A nanobody against a staphylococcal DUF3846 domain-containing protein

A leucine in a short helix near the target's C-terminus marks this site, where several side chains of the starting nanobody converge. The target is a DUF3846 domain-containing protein from Staphylococcus, possibly one domain of it. All structures and outcomes described here are computational predictions, not experimental measurements.

Target sequence: MRTFYMYSEKTQSLTTINAHETVDTLKLFYQIIGCNIVEMVYLDHGITIVVDEEGLLKNPIDINVIKEKKTNQTMQMTGNMIFIAIDEYGQTVGLNEKQMKYIEKELEIVTIPISLLT

Starting nanobody: QVQLVESGGGLAQAGGSLRLSCAASGRTISDFIMAWFRQPPGKEREFVAAGNWSRGTTYYADSVKGRFTISRDNAKNTVYLQMNSLKPEDTAVYYCAAIEPLSPPTLDVLLYWGQGTQVTVSS

In silico complex, binder last:
């Protein structure tokens, strides 16, 4: 059983996804995000964010701002976001306890109207 | 660097009103998109209201439209949130935020937070 976190743009909240080891993760990501091509954004601590690669091309209403508290660095992404881990062989694996705590405590995630920035 | 300090929180009855203030120092609020967020108990931080006064626009979450008003006083370097017709669902820690655009037309920003002020609405 692999554990992922999902940030829902609609509910503005983190939720847990549990995926059996036999689940095709790429198909799962397409379904949850609502897309047919994903982008991987690599963070520190072995954490990766999966997002719609073409999200900005779909005339989004909202944008997510992710701030890393310790560095004050921010990232901007559209749509639902899935937090996964990647092992040393490049394979998708579940988040461990340290990674889950890092996402909960060291990342600030907010959703704002994109028109605030345009 | 900007410092943000919220005030005006407290206890209110349902149907009542409160006015939150966000005093900024270090930089002028006219450099930023100013916003309010809130964090209800056991939930994540959610958007409430924002003002982009350089463009003459304000934005409100659907849950607060018609009840809350964001405003500013540039001379006092202060942003306000007038909260009317309060509901128990408005109970949260309210945070002031400054959003600094870095490289228009890109979407890159810096995000600065206040420490928050508690609002509790009893039924």
């Amino acid at each position: 059983m692999r554990t992922f976190y999902m940030y829902s743009e609609k509910t503005q909240s983190l939720t847990t996804i549990n995926a059996h080891e036999t689940v095709d993760t790429l198909k799962l990501f397409y379904q949850i995000i609502g897309c047919n091509i994903v982008e991987m954004v690599y963070l520190d601590h072995g954490i990766t964010i999966v997002v719609d690669e073409e999200g900005l091309l779909k005339n989004p209403i909202d944008i997510n701002v992710i701030k890393e508290k310790k560095t004050n660095q921010t990232m901007q992404m559209t749509g639902n976001m899935i937090f996964i881990a990647i092992d040393e062989y490049g394979q998708t694996v579940g988040l461990n306890e340290k990674q889950m705590k890092y996402i909960e405590k060291e990342l600030e995630i907010v959703t704002i109207p994109i028109s605030l920035l345009t | 660097q900007v410092q943000l300090v919220e005030s005006g929180g407290g206890l209110a009855q349902a149907g009542g009103s409160l006015r939150l203030s966000c005093a900024a120092s270090g930089r002028t609020i006219s450099d930023f998109i100013m916003a309010w967020f809130r964090q209800p108990p056991g939930k994540e931080r959610e958007f409430v209201a924002a003002g982009n006064w350089s463009r003459g626009t304000t934005y409100y979450a659907d849950s607060v439209k018609g009840r809350f008003t964001i405003s500013r006083d540039n001379a006092k370097n202060t942003v306000y949130l007038q909260m009317n017709s309060l509901k128990p669902e408005d109970t949260a820690v309210y945070y002031c935020a400054a959003i600094e655009p870095l490289s228009p037309p890109t979407l890159d920003v810096l995000l600065y937070w206040g420490q928050g002020t508690q609002v509790t609405v009893s039924s």

Numbering is sequential along each chain, not by an antibody scheme. The leucine is target L116, surrounded by binder I33 of CDR1 and A50, N52 and Y59 of CDR2. CDR3 covers target I63, V65, I114 and L117, and framework residues meet neighboring strands. Each step makes swaps in the binder and is compared with the incumbent, the best design so far.

The first step, L107V with D108N in CDR3, is disfavored by the calculation. V107 still meets target I63, I114 and L117, and position 108 still only grazes target Q76, while binder R55 stops packing against target T118. The shorter valine may fill its hydrophobic patch less well, though the swaps are not separated.

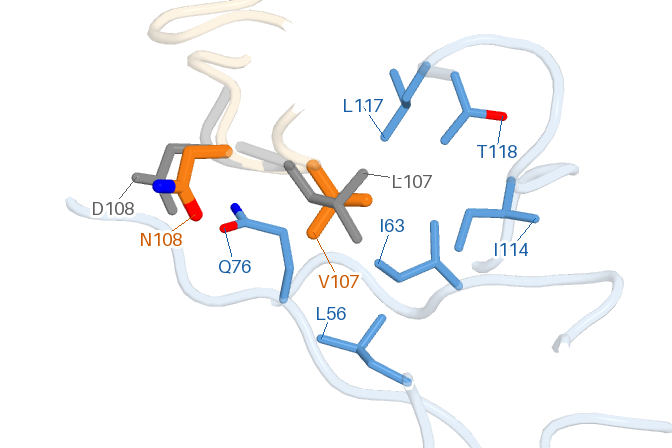
L107V and D108N near target I63, Q76, I114 and L117, with old side chains gray, new ones orange and target residues blue. Each close-up shows one of several predicted models, with close polar atoms joined by dashes; a bond that most other predictions lack is treated as absent in the text.

The calculation strongly disfavors the CDR3 combination P101G, S103D and L110Y. No reliable complex is predicted, although none of the original residues makes substantial target contact. Trading rigid proline for flexible glycine may unsettle the loop, but the contacts offer no explanation.

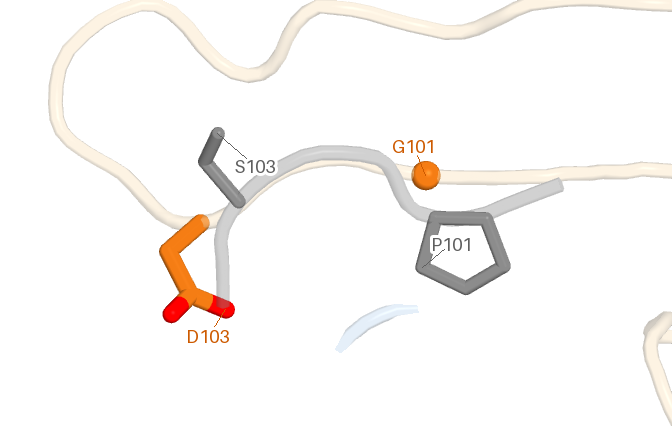
S103D and P101G laid onto the incumbent's pose, with no target residue close enough to draw.

L107Y with L110Q is favored and becomes the incumbent. The larger Y107 keeps the leucine's partners and also reaches target L56. Where L110 only brushed target N72, the amide of Q110 hydrogen-bonds to its backbone, and binder L111 gains contact with target V65. Either swap could account for the gain.

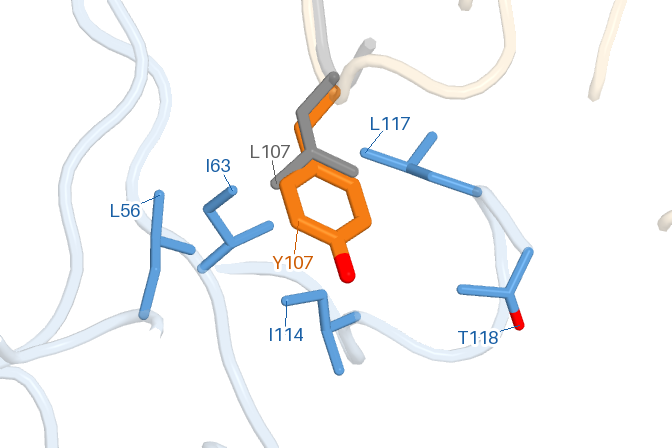
L107Y beside target L56, I63, I114, L117 and T118.

L111S, alone in CDR3, is strongly disfavored. The leucine lies against target V65 and makes a backbone hydrogen bond to target K67, whereas the serine variant has no dependable pose. Since serine could offer the same backbone bond, the hydrophobic side chain is probably what holds this segment in place.

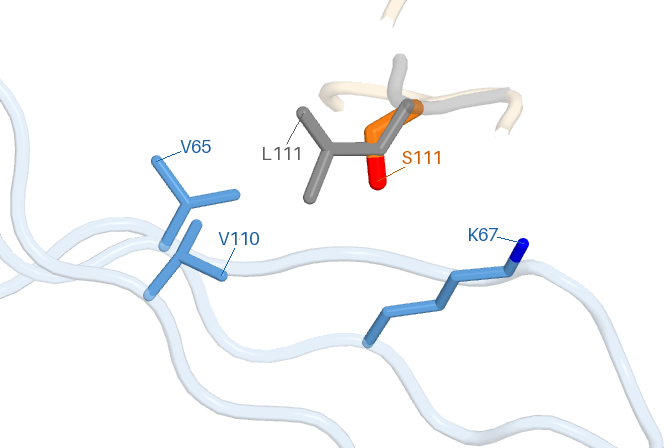
L111S beside target V65, K67 and V110.

V109L with L111F is also heavily disfavored. Of the valine's contacts, L109 keeps target L117 but loses V65 and the backbone bond to T74. F111 covers target V65 and V110 without the bond to K67, and binder Y107 leaves target L56, I63 and I114. The added bulk seems to push the loop out of position.

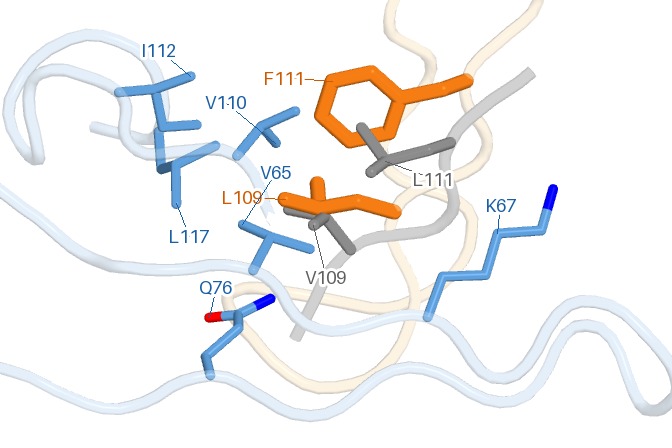
V109L and L111F among target V65, K67, V110 and L117.

For A50N, Y107H and D108I together, the calculation is strongly unfavorable. The complex can no longer be placed with confidence. Polar groups replace both A50, which rests on target L116, and the ring covering the target's I63 patch. Either could be costly to bury, and the part played by I108 is unknown.

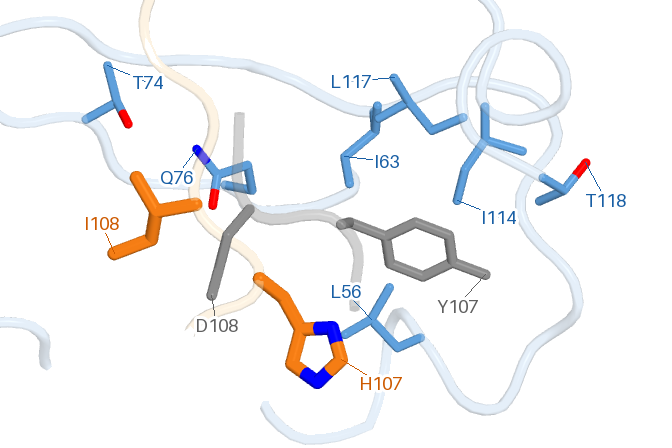
Y107H and D108I laid onto the incumbent's pose, near target L56, I63, Q76 and I114.

The calculation favors N52R, P101L and Y107L, and all three are carried forward. R52 keeps the asparagine's hydrogen bond to the target L116 backbone and adds one to that of T118, as suits a long donor near a chain end. L101 reaches target L117, where proline made no lasting contact, and binder V109 gains target Q76. The restored L107 gives up target L56 and L117, and binder R55 loses its packing on target T118. The new contacts apparently outweigh these losses, though no swap is isolated.

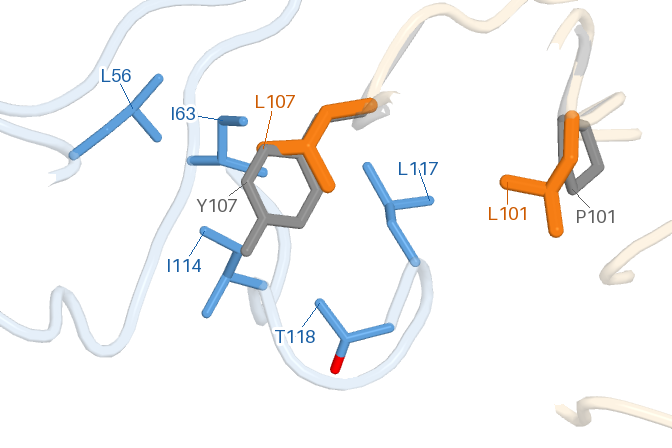
Y107L and P101L near target L56, I63, I114 and L117.

D108T with V109N is strongly disfavored. No trustworthy pose emerges. D108 hardly engages the target, whereas V109 sits among target V65, Q76 and L117, so a polar amide in that largely hydrophobic spot is the likelier cause.

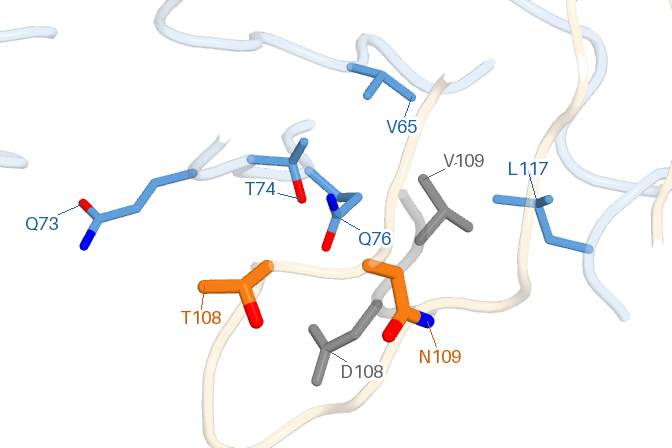
V109N and D108T laid onto the incumbent's pose, near target V65, T74, Q76 and L117.

Pairing L107F with V109P is likewise disfavored by a wide margin. F107 leaves target I63 and I114 and merely skims Q76. P109 keeps the valine's packing but loses the bond to target T74, consistent with proline's lack of a backbone NH. Binder L111 also releases target V65 and K67, suggesting that the disturbance spreads along the loop.

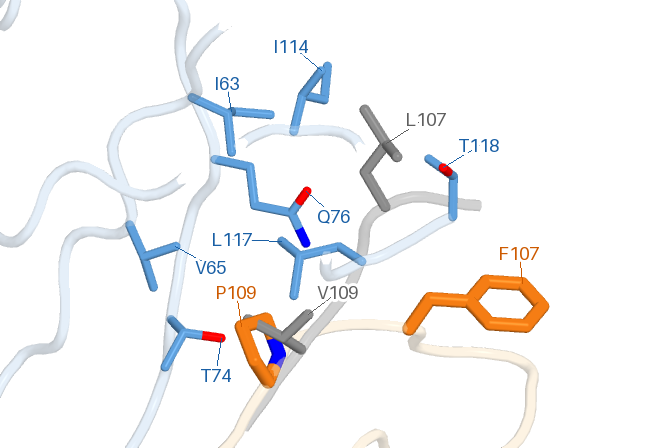
V109P and L107F near target I63, V65, T74, Q76 and I114.

The calculation weighs heavily against A50Y, Y59Q and L107Y. Y107 regains target L56 and L117, and Y50 still touches target L116. However, Q59 loses the tyrosine's hold on target P113, S115 and L116, while framework F37 and F47 lose target I112, Q12 and P113. A salt bridge from binder R45 to target E108 and a backbone bond from binder V109 to target Q76 do not compensate. A large ring at position 50 may wedge the surfaces apart.

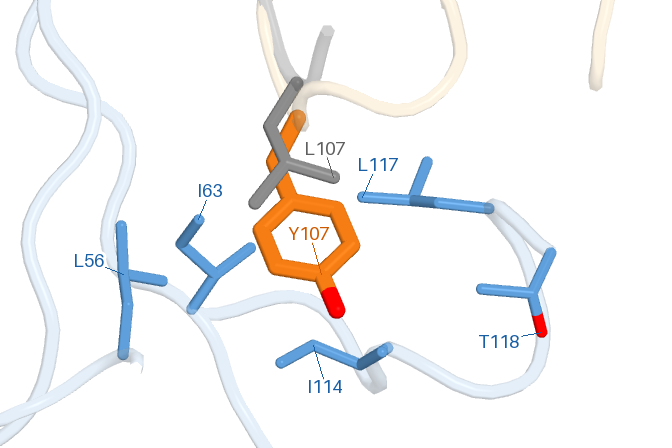
L107Y beside target L56, I63, I114 and L117.

Q110Y with L111Q is strongly disfavored. The predicted binding mode becomes uncertain once the glutamine bonded to target N72 and the leucine on target V65 are both replaced. As with serine, a polar residue at 111 may be enough to explain this.

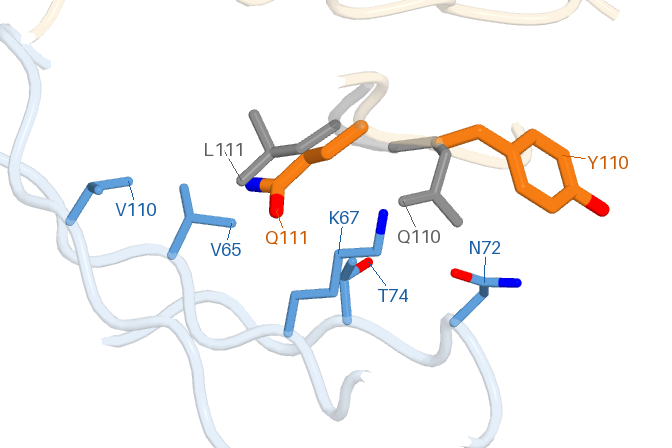
L111Q and Q110Y laid onto the incumbent's pose, near target V65, K67 and N72.

The single swap L111Y is disfavored. Tyrosine preserves the contact with target V65 and the backbone bond to K67, adds packing on K67, E108 and V110, and hydrogen-bonds to E108. Binder Q110 also bonds to target K67. These extra contacts do not explain the result, though the ring may fit less comfortably than leucine.

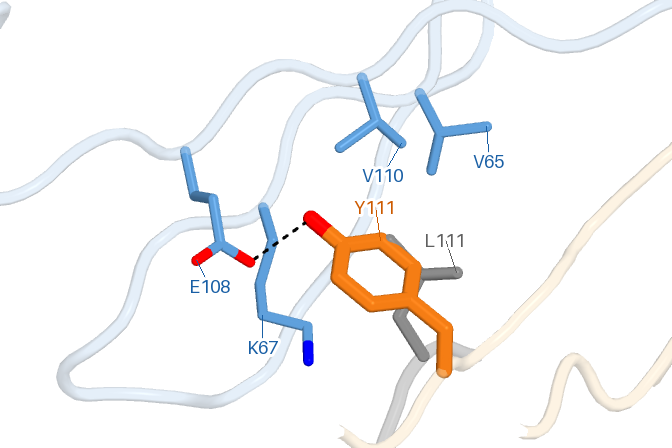
L111Y beside target V65, K67, E108 and V110.

The calculation is indifferent to R55G with D108E, so the incumbent stays. Glycine loses the arginine's bond to the target T118 backbone, while binder R52 gains contacts with target S115 and L116, and binder E46 meets target Q12. Position 108 remains marginal. The R55 bond thus appears replaceable.

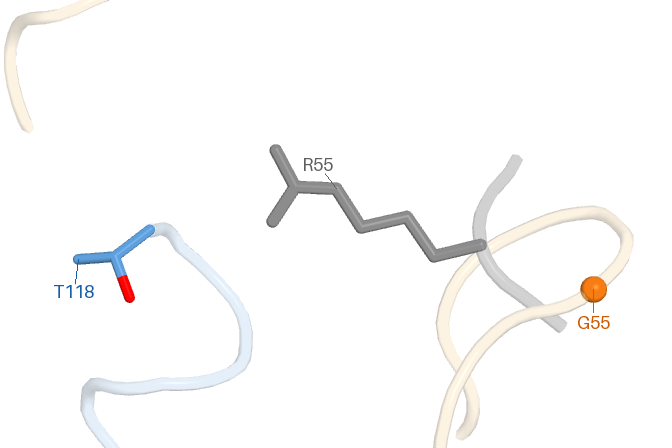
R55G beside target T118.

V109L with Q110E is disfavored. This time L109 retains all the valine's contacts, but binder L111 slips off target V65, and binder E44 picks up target L14. E110 loses the bond to the target N72 backbone, plausibly because a carboxylate cannot donate to a carbonyl. Crowding by leucine may also contribute.

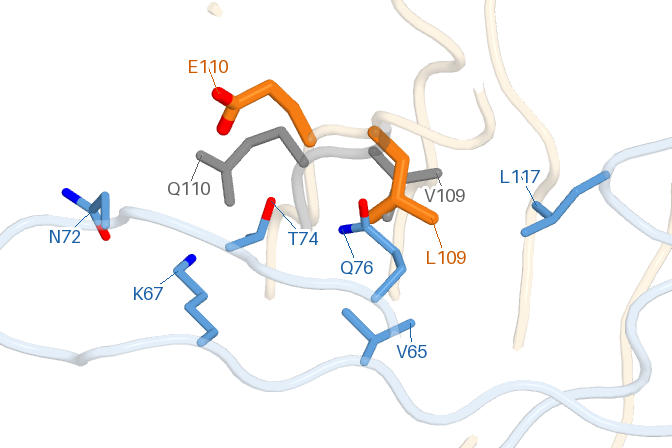
V109L and Q110E near target V65, N72, T74 and L117.

D108Y comes out about even and is not retained. The ring rests on target T74, where aspartate only grazed Q76. That such different side chains fare alike suggests an exposed, permissive position.

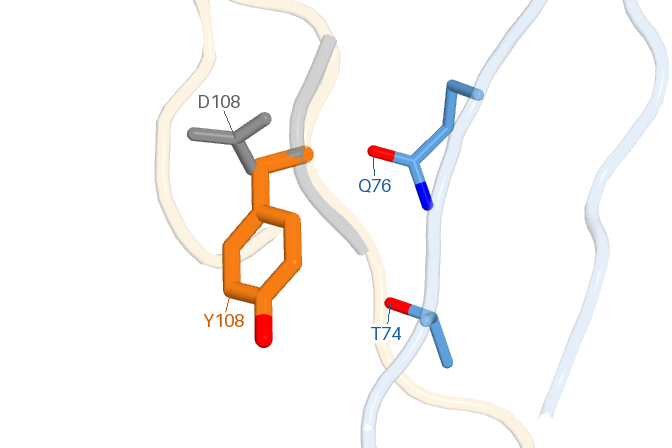
D108Y beside target T74 and Q76.

Y59E in CDR2 is favored and replaces the incumbent. Glutamate still lies against target P113 and L116, but gives up the tyrosine's packing on S115 and bonds to that serine's side chain instead of its backbone. Binder E46 also meets target Q12. A carboxylate is a good acceptor for a hydroxyl, which may explain the gain.

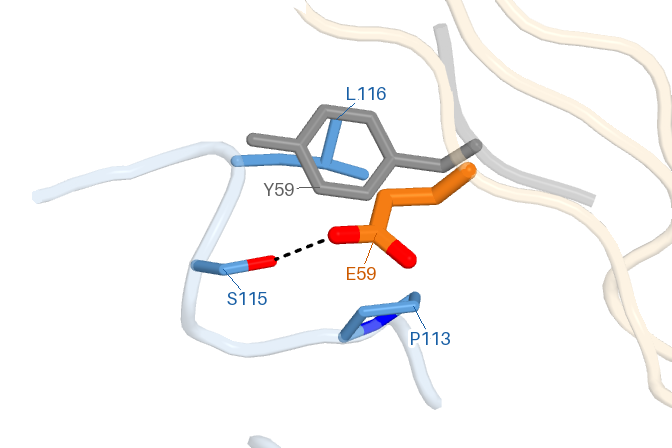
Y59E beside target P113, S115 and L116.

This design is the best overall. It differs from the start by N52R, Y59E, P101L and L110Q, is strongly favored over it, and has a confidently predicted interface.

Final nanobody: QVQLVESGGGLAQAGGSLRLSCAASGRTISDFIMAWFRQPPGKEREFVAAGRWSRGTTEYADSVKGRFTISRDNAKNTVYLQMNSLKPEDTAVYYCAAIELLSPPTLDVQLYWGQGTQVTVSS

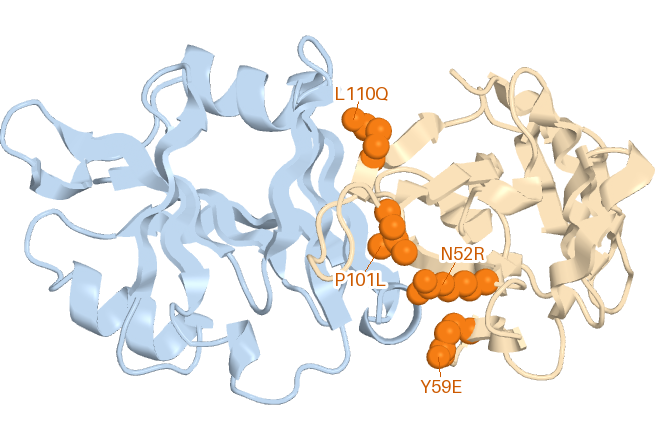
The final complex, with target pale blue, binder pale orange and side chains that differ from the start as orange spheres.

The predictions favor a binder that covers the target's hydrophobic surface with modest aliphatic side chains. Binder L111 on target V65 has the clearest support, with V109 beside it and both backbones bonded to the target's strands. Position 107 accommodates leucine or tyrosine over target I63, and L101 adds cover on target L117. Target L116 is enclosed by binder I33, F47 and a small A50, while the unvaried F37 and W113 cover target V110.

At the rim, the favored designs offer donors to the target backbone, R52 to L116 and Q110 to N72, and an acceptor, E59, to target S115. Only the last was tested alone. Binder positions 55 and 108 appear tolerant. The predictions argue against polar or aromatic residues at 111 and, from combined swaps only, against replacing V109, Q110 or A50. Extra contacts do not by themselves improve predicted binding.